Mutating a nanobody against a Comamonas DNA-binding protein

The starting design is a nanobody of 113 residues, modelled against a DNA-binding protein from Comamonas, or possibly one domain of it. The structures are model-generated, and every effect on binding is predicted from them, not measured.

Target sequence: MIEEKVEVKISKQDYESFMKSWLTVYQLSQKFPAFSENSIRALIYASKPRLRAKSKNGEEYVPGNGLAHAIRKVGRRVLIDECAFAEWINSQSAS

Starting nanobody: EVQLVESGGGVVQPGGSLRLSCVASRILDDDSIMAWYRQTPGNQRDWLATILDENTMLYADSVKGRFTVSRDNAKNTVYLQMNSLRPEDTALYYCRDNVRDYWGQGTLVTVSS

The predicted pose of the binder on its target:
């Protein structure tokens, strides 16, 4: 299988805006110290519905945790929107 | 801590080529986003290219098609291949680790007849 290169031309302004808004797992862990890199990776994994069981009556899924809209993959790089992550945290503190 | 060392700068005629190298003191991996910038006296550092992984690269409009960024993980090295050089490419060229916000010392490129 031949790996394809992805080369993107963007403006300097768009680049700066993109890199400011979208954080790596490491950078996110630095801004949100309660979340280690490993715990953030676990949250990313859990962001999608996952198959739990298969039976005669259909498939059972574990639902996503609601973080999926904050996650972007560019190539192999996983990036997280800082603001959406913060909003997600607040949504998890139900009374 | 990361140390970045650029090399390969020099004097070249217009239309010429140079390949810059940036050697990192730590292993470059999936957590490394590396970029090239340049700076002329009295101006801010100007972004040129970023390599997100070995197959995914971003380029500024002004250098797309002339410059190519690449990485060699076995050597902990990022490269900037510069072709069709012009006098306005004369600058101090910097390598940056965008994740940990480290910069190299720079390597000087002079394009002059």
């Amino acid at each position: 299988m031949i790996e394809e290169k992805v080369e993107v031309k963007i403006s300097k302004q768009d680049y700066e805006s993109f890199m400011k808004s979208w954080l790596t797992v490491y950078q996110l862990s630095q801004k949100f110290p309660a979340f280690s890199e490993n715990s953030i990776r676990a949250l990313i994994y859990a962001s999608k519905p996952r198959l739990r069981a298969k039976s005669k009556n259909g498939e059972e899924y574990v639902p996503g945790n609601g973080l999926a809209h904050a996650i972007r993959k560019v190539g192999r790089r996983v990036l997280i929107d800082e603001c959406a992550f913060a909003e997600w945290i607040n949504s998890q503190s139900a009374s | 801590e990361v140390q970045l060392v650029e090399s390969g700068g020099g004097v070249v005629q217009p239309g010429g080529s140079l390949r810059l190298s940036c050697v990192a003191s730590r292993i470059l991996d999936d957590d490394s986003i590396m970029a090239w910038y340049r700076q002329t006296p009295g101006n801010q550092r100007d972004w040129l290219a970023t390599i997100l992984d070995e197959n995914t690269m971003l380029y500024a409009d002004s250098v797309k098609g002339r410059f190519t960024v690449s990485r060699d993980n076995a050597k902990n090295t990022v490269y900037l291949q510069m072709n069709s050089l012009r006098p306005e490419d004369t600058a101090l060229y910097y390598c940056r680790d965008n994740v940990r916000d480290y910069w190299g010392q720079g390597t000087l490129v002079t394009v002059s007849s």

Numbering is sequential along each chain. The nanobody's CDR2 lies alongside the target strand from Val6 to Ile10, pairing backbone to backbone. CDR1 meets target Met19, Arg41, Arg76 and Arg77, while CDR3 reaches Tyr26 and Gln27. From the framework, Trp47 rests against target Ile10, Lys12 and Tyr15, and Asp46 forms a salt bridge with Lys12. All mutations are in the nanobody, and each is made on the template, the best design so far.

What does p.Asp30Tyr do in CDR1? It is computed to be neutral, so the template stays. Tyrosine gives up the aspartate's salt bridge to target Arg76 but keeps the backbone hydrogen bond to Arg77, suggesting that the charge pair adds little.

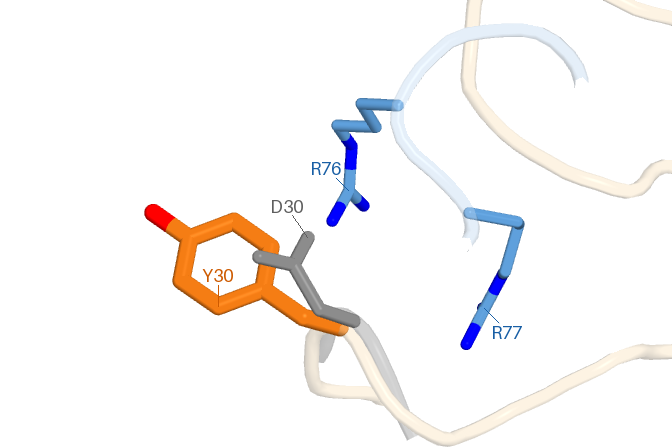
p.Asp30Tyr beside target Arg76 and Arg77, with the old side chain gray, the new one orange and target residues blue. Throughout, dashed lines are the polar contacts of just the one model drawn; the text counts only contacts that most of the models share.

How does p.Val99Leu fare in CDR3? This mutation is computed to be unfavorable. Val99 packs against target Tyr26, whereas the leucine design cannot be placed reliably. The longer side chain may fit poorly against that helix, though no contacts confirm this.

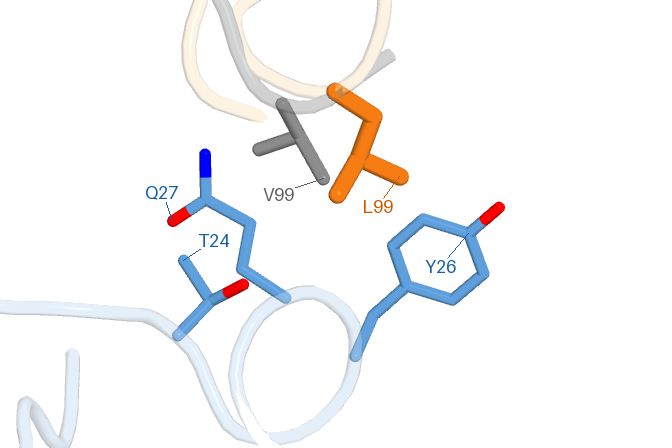
p.Val99Leu laid onto the earlier design's pose, with target Thr24, Tyr26 and Gln27.

What comes of p.Leu58Val/p.Tyr59Arg in CDR2? The pair is computed to be strongly unfavorable. In the template, Leu58 contacts target Val8 and Tyr15, while Tyr59 lies against Glu7 and pairs with the backbone of Val8 and Ile10. The new design has no dependable binding mode. Shortening the leucine or losing the ring could each unsettle the strand pairing.

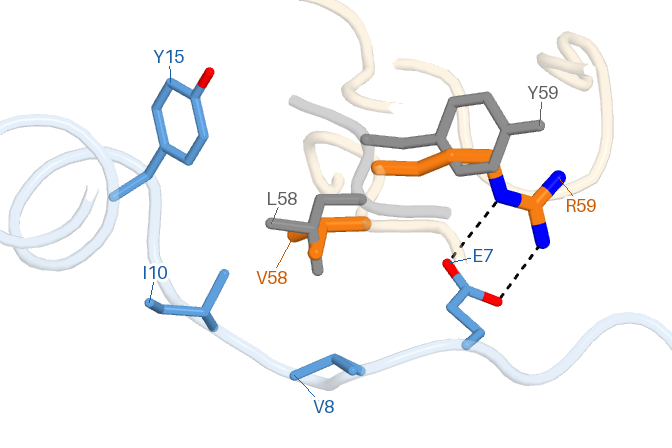
p.Leu58Val/p.Tyr59Arg with target Glu7, Val8, Ile10 and Tyr15.

And p.Thr56Val, in the same loop? It is computed to be favorable and enters the template. Threonine sits against target Gly75, and valine contacts Val74 instead. Swapping a hydroxyl for a methyl keeps the shape while probably giving the target's valine a better nonpolar partner.

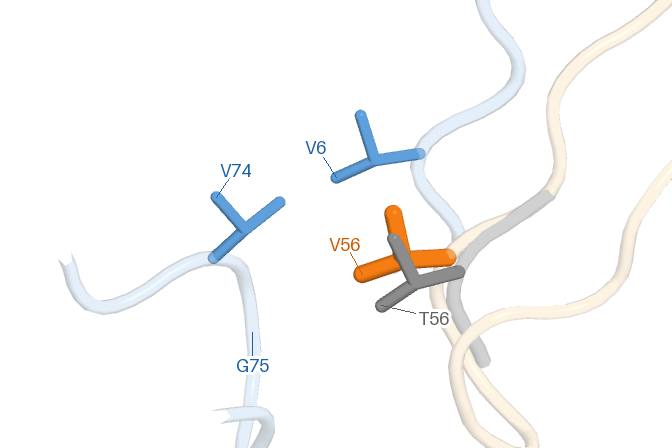
p.Thr56Val with target Val6, Val74 and Gly75.

What happens with p.Asp31Trp/p.Glu54Tyr, spanning CDR1 and CDR2? Together they are computed to be unfavorable. Asp31 lies near the like-charged target Glu37 but forms a salt bridge with Arg41; tryptophan has only a backbone hydrogen bond to Arg77. Glu54 has a backbone hydrogen bond to target Lys5, whereas tyrosine merely grazes Arg76. Neither ring finds much packing to replace the lost polar contacts, and either could be responsible.

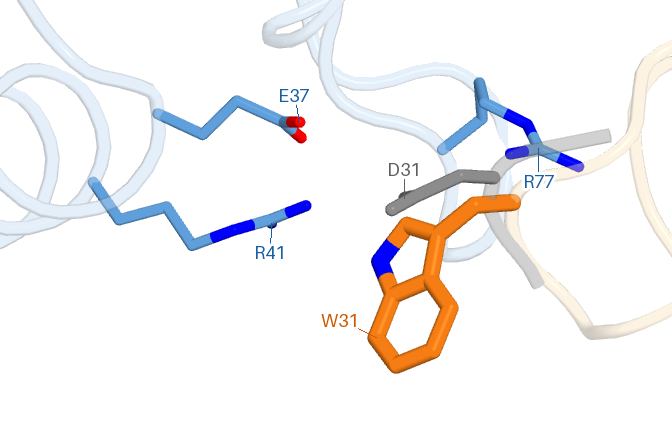
p.Asp31Trp with target Glu37, Arg41 and Arg77.

Does p.Asp30Gln make a difference? Its computed effect is neutral, and the Val56 template stands. Here the aspartate's only contact is its backbone hydrogen bond to target Arg77, and glutamine makes no lasting contact. Even that bond appears dispensable.

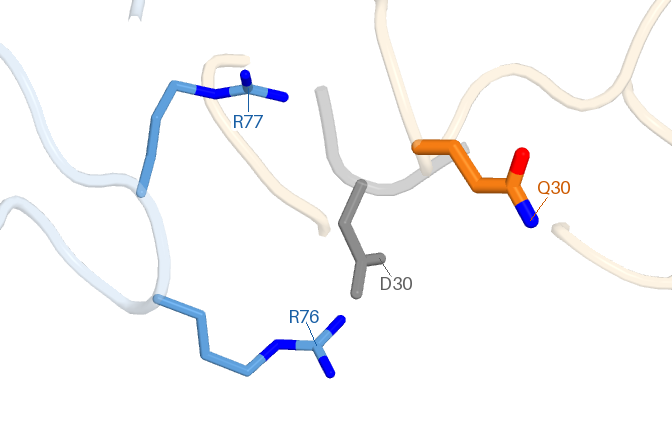
p.Asp30Gln with target Arg76 and Arg77.

What about p.Asp30Glu? This too is computed to be neutral. The backbone bond to target Arg77 persists, and the longer acid gains no salt bridge with the nearby arginines.

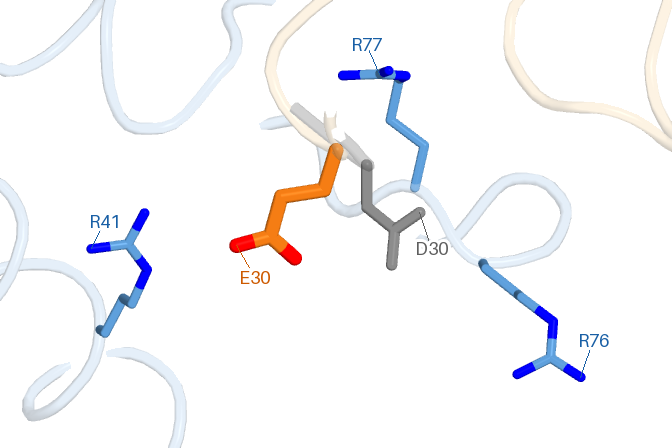
p.Asp30Glu with target Arg41, Arg76 and Arg77.

How does p.Tyr59Phe compare in CDR2? The design is computed to be level with the template and is not kept. Phenylalanine preserves the packing against target Glu7 and the backbone bonds to Val8 and Ile10, so the hydroxyl seems unnecessary. Elsewhere, nanobody Asn98 picks up target Met19, while nanobody Glu54 comes near the like-charged Glu3.

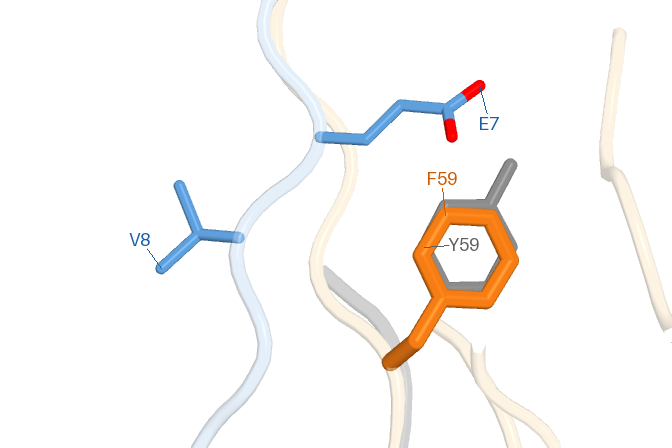
p.Tyr59Phe with target Glu7 and Val8.

What follows from p.Leu58Ile next door? It is computed to be unfavorable. Isoleucine contacts target Ile10 in place of leucine's Val8 and Tyr15, and a new backbone bond from nanobody Asp61 to Ile10 does not compensate. Branching close to the backbone may suit this spot poorly, which would also fit the earlier design containing Val58.

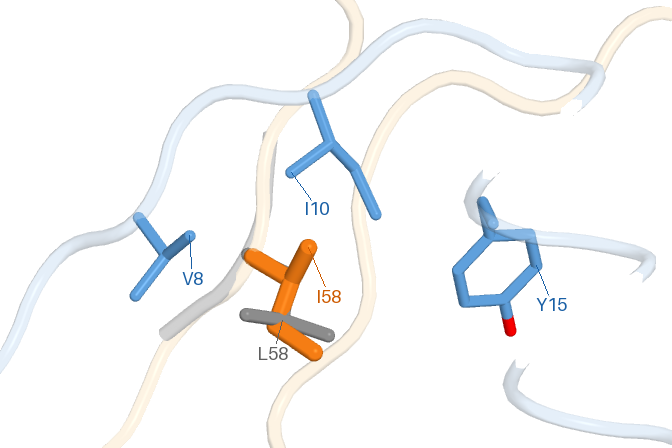
p.Leu58Ile with target Val8, Ile10 and Tyr15.

What is the effect of p.Met57Ile, within the paired CDR2 strand? The mutation is computed to be neutral, leaving methionine in place. Isoleucine keeps the backbone bonds to target Val6 and Val8 but loses methionine's packing against Lys5 and Glu7. A new contact between nanobody Leu52 and target Met19 may offset that.

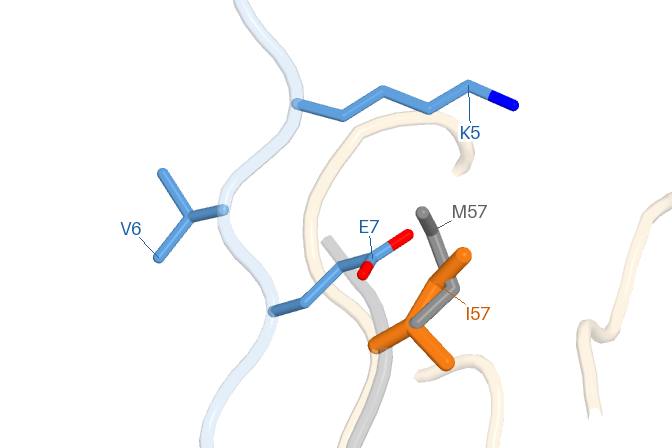
p.Met57Ile with target Lys5, Val6 and Glu7.

And p.Met57Leu? This design is computed to be favorable and becomes the template, carrying Val56 and Leu57. Leucine holds the same backbone bonds and, unlike isoleucine, stays against target Glu7, though it too loses Lys5. Nanobody Arg45 also gains a backbone hydrogen bond to target Lys12. Leucine may cover the nonpolar stem of Glu7 with less flexibility to surrender than methionine.

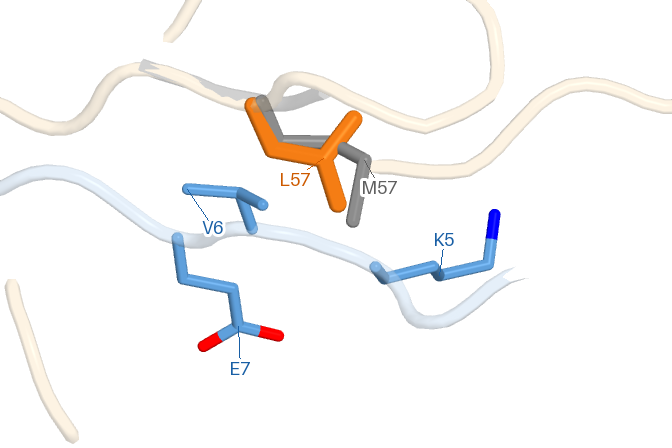
p.Met57Leu with target Lys5, Val6 and Glu7.

Where does p.Ile33Asp/p.Val56Met lead? The combination is computed to be strongly unfavorable. In the template, Ile33 of CDR1 packs against target Met19 and Arg77, and Val56 against Val74; the mutant settles into no trustworthy pose. A charge beside Met19 could be costly, as could a longer chain beside Val74, and this design cannot separate them.

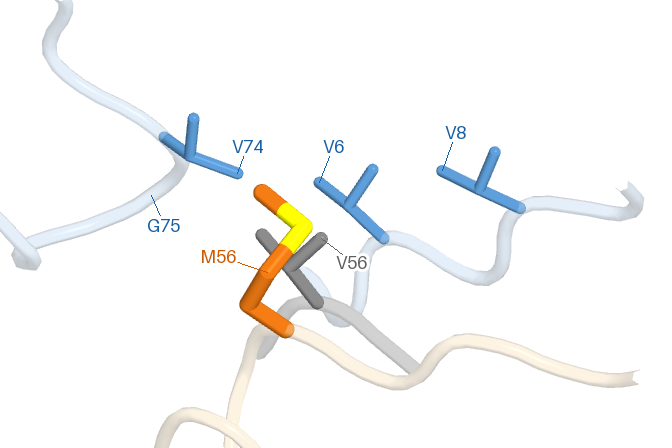
p.Val56Met with target Val6, Val8, Val74 and Gly75.

What do p.Asp30Trp/p.Leu57Phe do together? They are computed to be favorable, and both join the template. Trp30 loses the backbone bond to target Arg77 and only brushes that residue. Phe57 keeps the strand pairing and spans target Lys5 as well as Glu7, while nanobody Asp53 gains packing and a hydrogen bond with Arg77. A flat ring could suit the stems of Lys5 and Glu7, but neither mutation is tested alone, so the credit belongs to the pair.

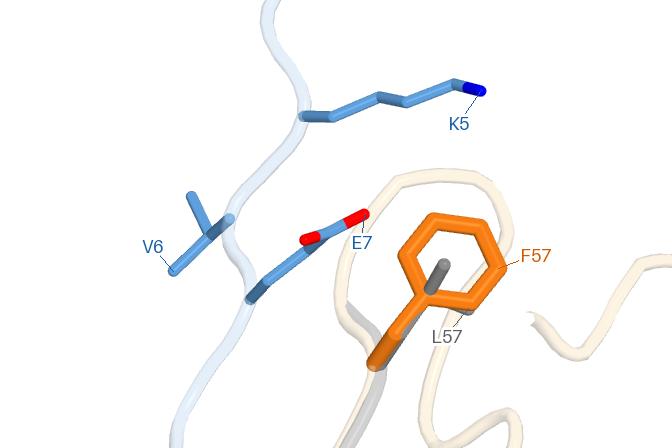
p.Leu57Phe with target Lys5, Val6 and Glu7.

How does the template respond to p.Leu52Tyr in CDR2? The change is computed to be strongly unfavorable. Leucine packs against target Phe18 and Val74, with a backbone hydrogen bond to Arg77. Tyrosine keeps these and adds packing with Met19, Arg77 and Leu79, yet nanobody Asp53 loses its hold on Arg77. The larger ring may crowd the site and displace its neighbor, so touching more residues need not mean fitting better.

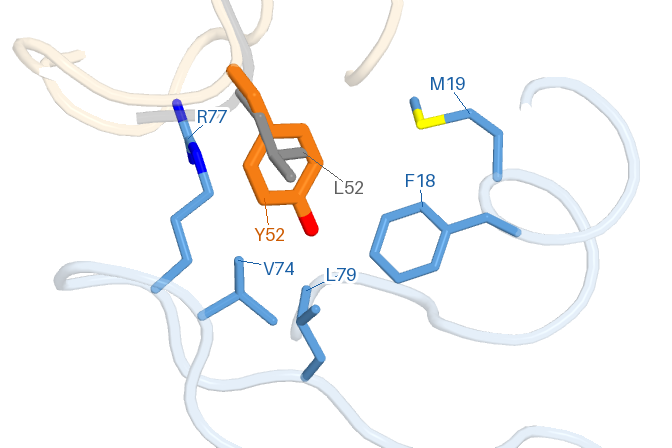
p.Leu52Tyr with target Phe18, Met19, Val74, Arg77 and Leu79.

What results from p.Asp31Lys/p.Ala35Gly in CDR1? This pair is computed to be strongly unfavorable. Lys31 removes the like-charge approach to target Glu37 and retains the backbone bond to Arg77. Gly35 loses alanine's faint contact with target Tyr15, and nanobody Asn98 parts from target Met19. These modest changes do not explain so large a drop. Lysine near the target's arginines, or glycine loosening the nanobody's fold, might contribute.

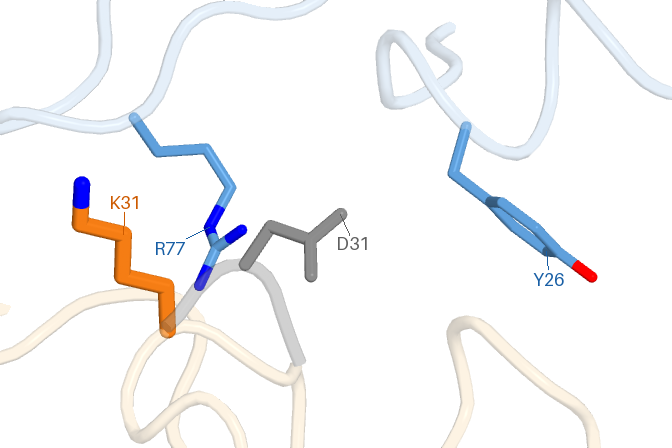
p.Asp31Lys with target Tyr26 and Arg77.

What does p.Phe57Gln do to the paired strand? It is computed to be strongly unfavorable. Phenylalanine covers target Lys5 and Glu7 while bonding to the backbone of Val6 and Val8, but the glutamine design has no reliable placement. Since methionine, isoleucine, leucine and phenylalanine all support the pairing, this position seems to need a nonpolar side chain despite its charged neighbors.

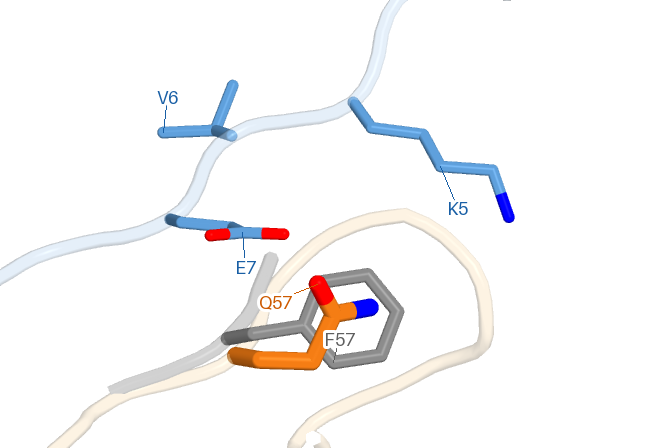
p.Phe57Gln with target Lys5, Val6 and Glu7.

The best design overall carries p.Asp30Trp/p.Thr56Val/p.Met57Phe. It is computed to be far more favorable than the start, with moderate confidence in its modelled interface.

Final nanobody: EVQLVESGGGVVQPGGSLRLSCVASRILDWDSIMAWYRQTPGNQRDWLATILDENVFLYADSVKGRFTVSRDNAKNTVYLQMNSLRPEDTALYYCRDNVRDYWGQGTLVTVSS

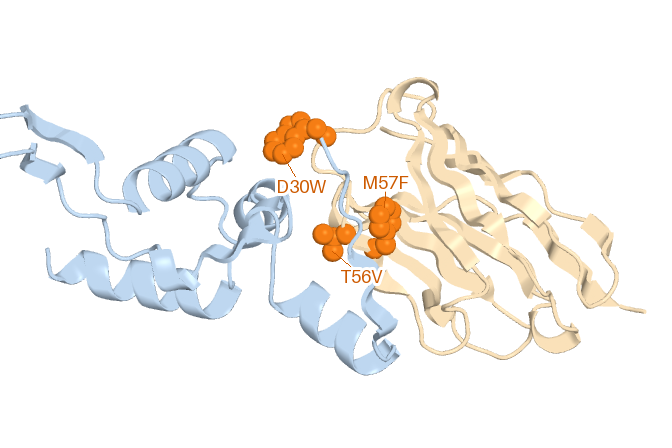
The final complex, with the target pale blue, the nanobody pale orange and side chains that differ from the start as orange spheres.

What, then, does this target want from a binder? The predictions favor a CDR2 strand paired with target Val6, Val8 and Ile10 and lined with nonpolar side chains. That means valine at nanobody position 56 against Val74, leucine or phenylalanine at 57 over Glu7, leucine at 58 against Val8 and Tyr15, and tyrosine or phenylalanine at 59. Around this strand, they favor keeping Leu52 against target Phe18 and Val74, Ile33 against Met19 and Arg77, and the compact Val99 against Tyr26. Position 30 tolerates varied side chains.

The predictions disfavor glutamine at 57, isoleucine at 58, tyrosine at 52 and leucine at 99. Replacing Asp31 or putting a charge at 33 or 59 also calls for caution, although those changes appear only alongside other mutations.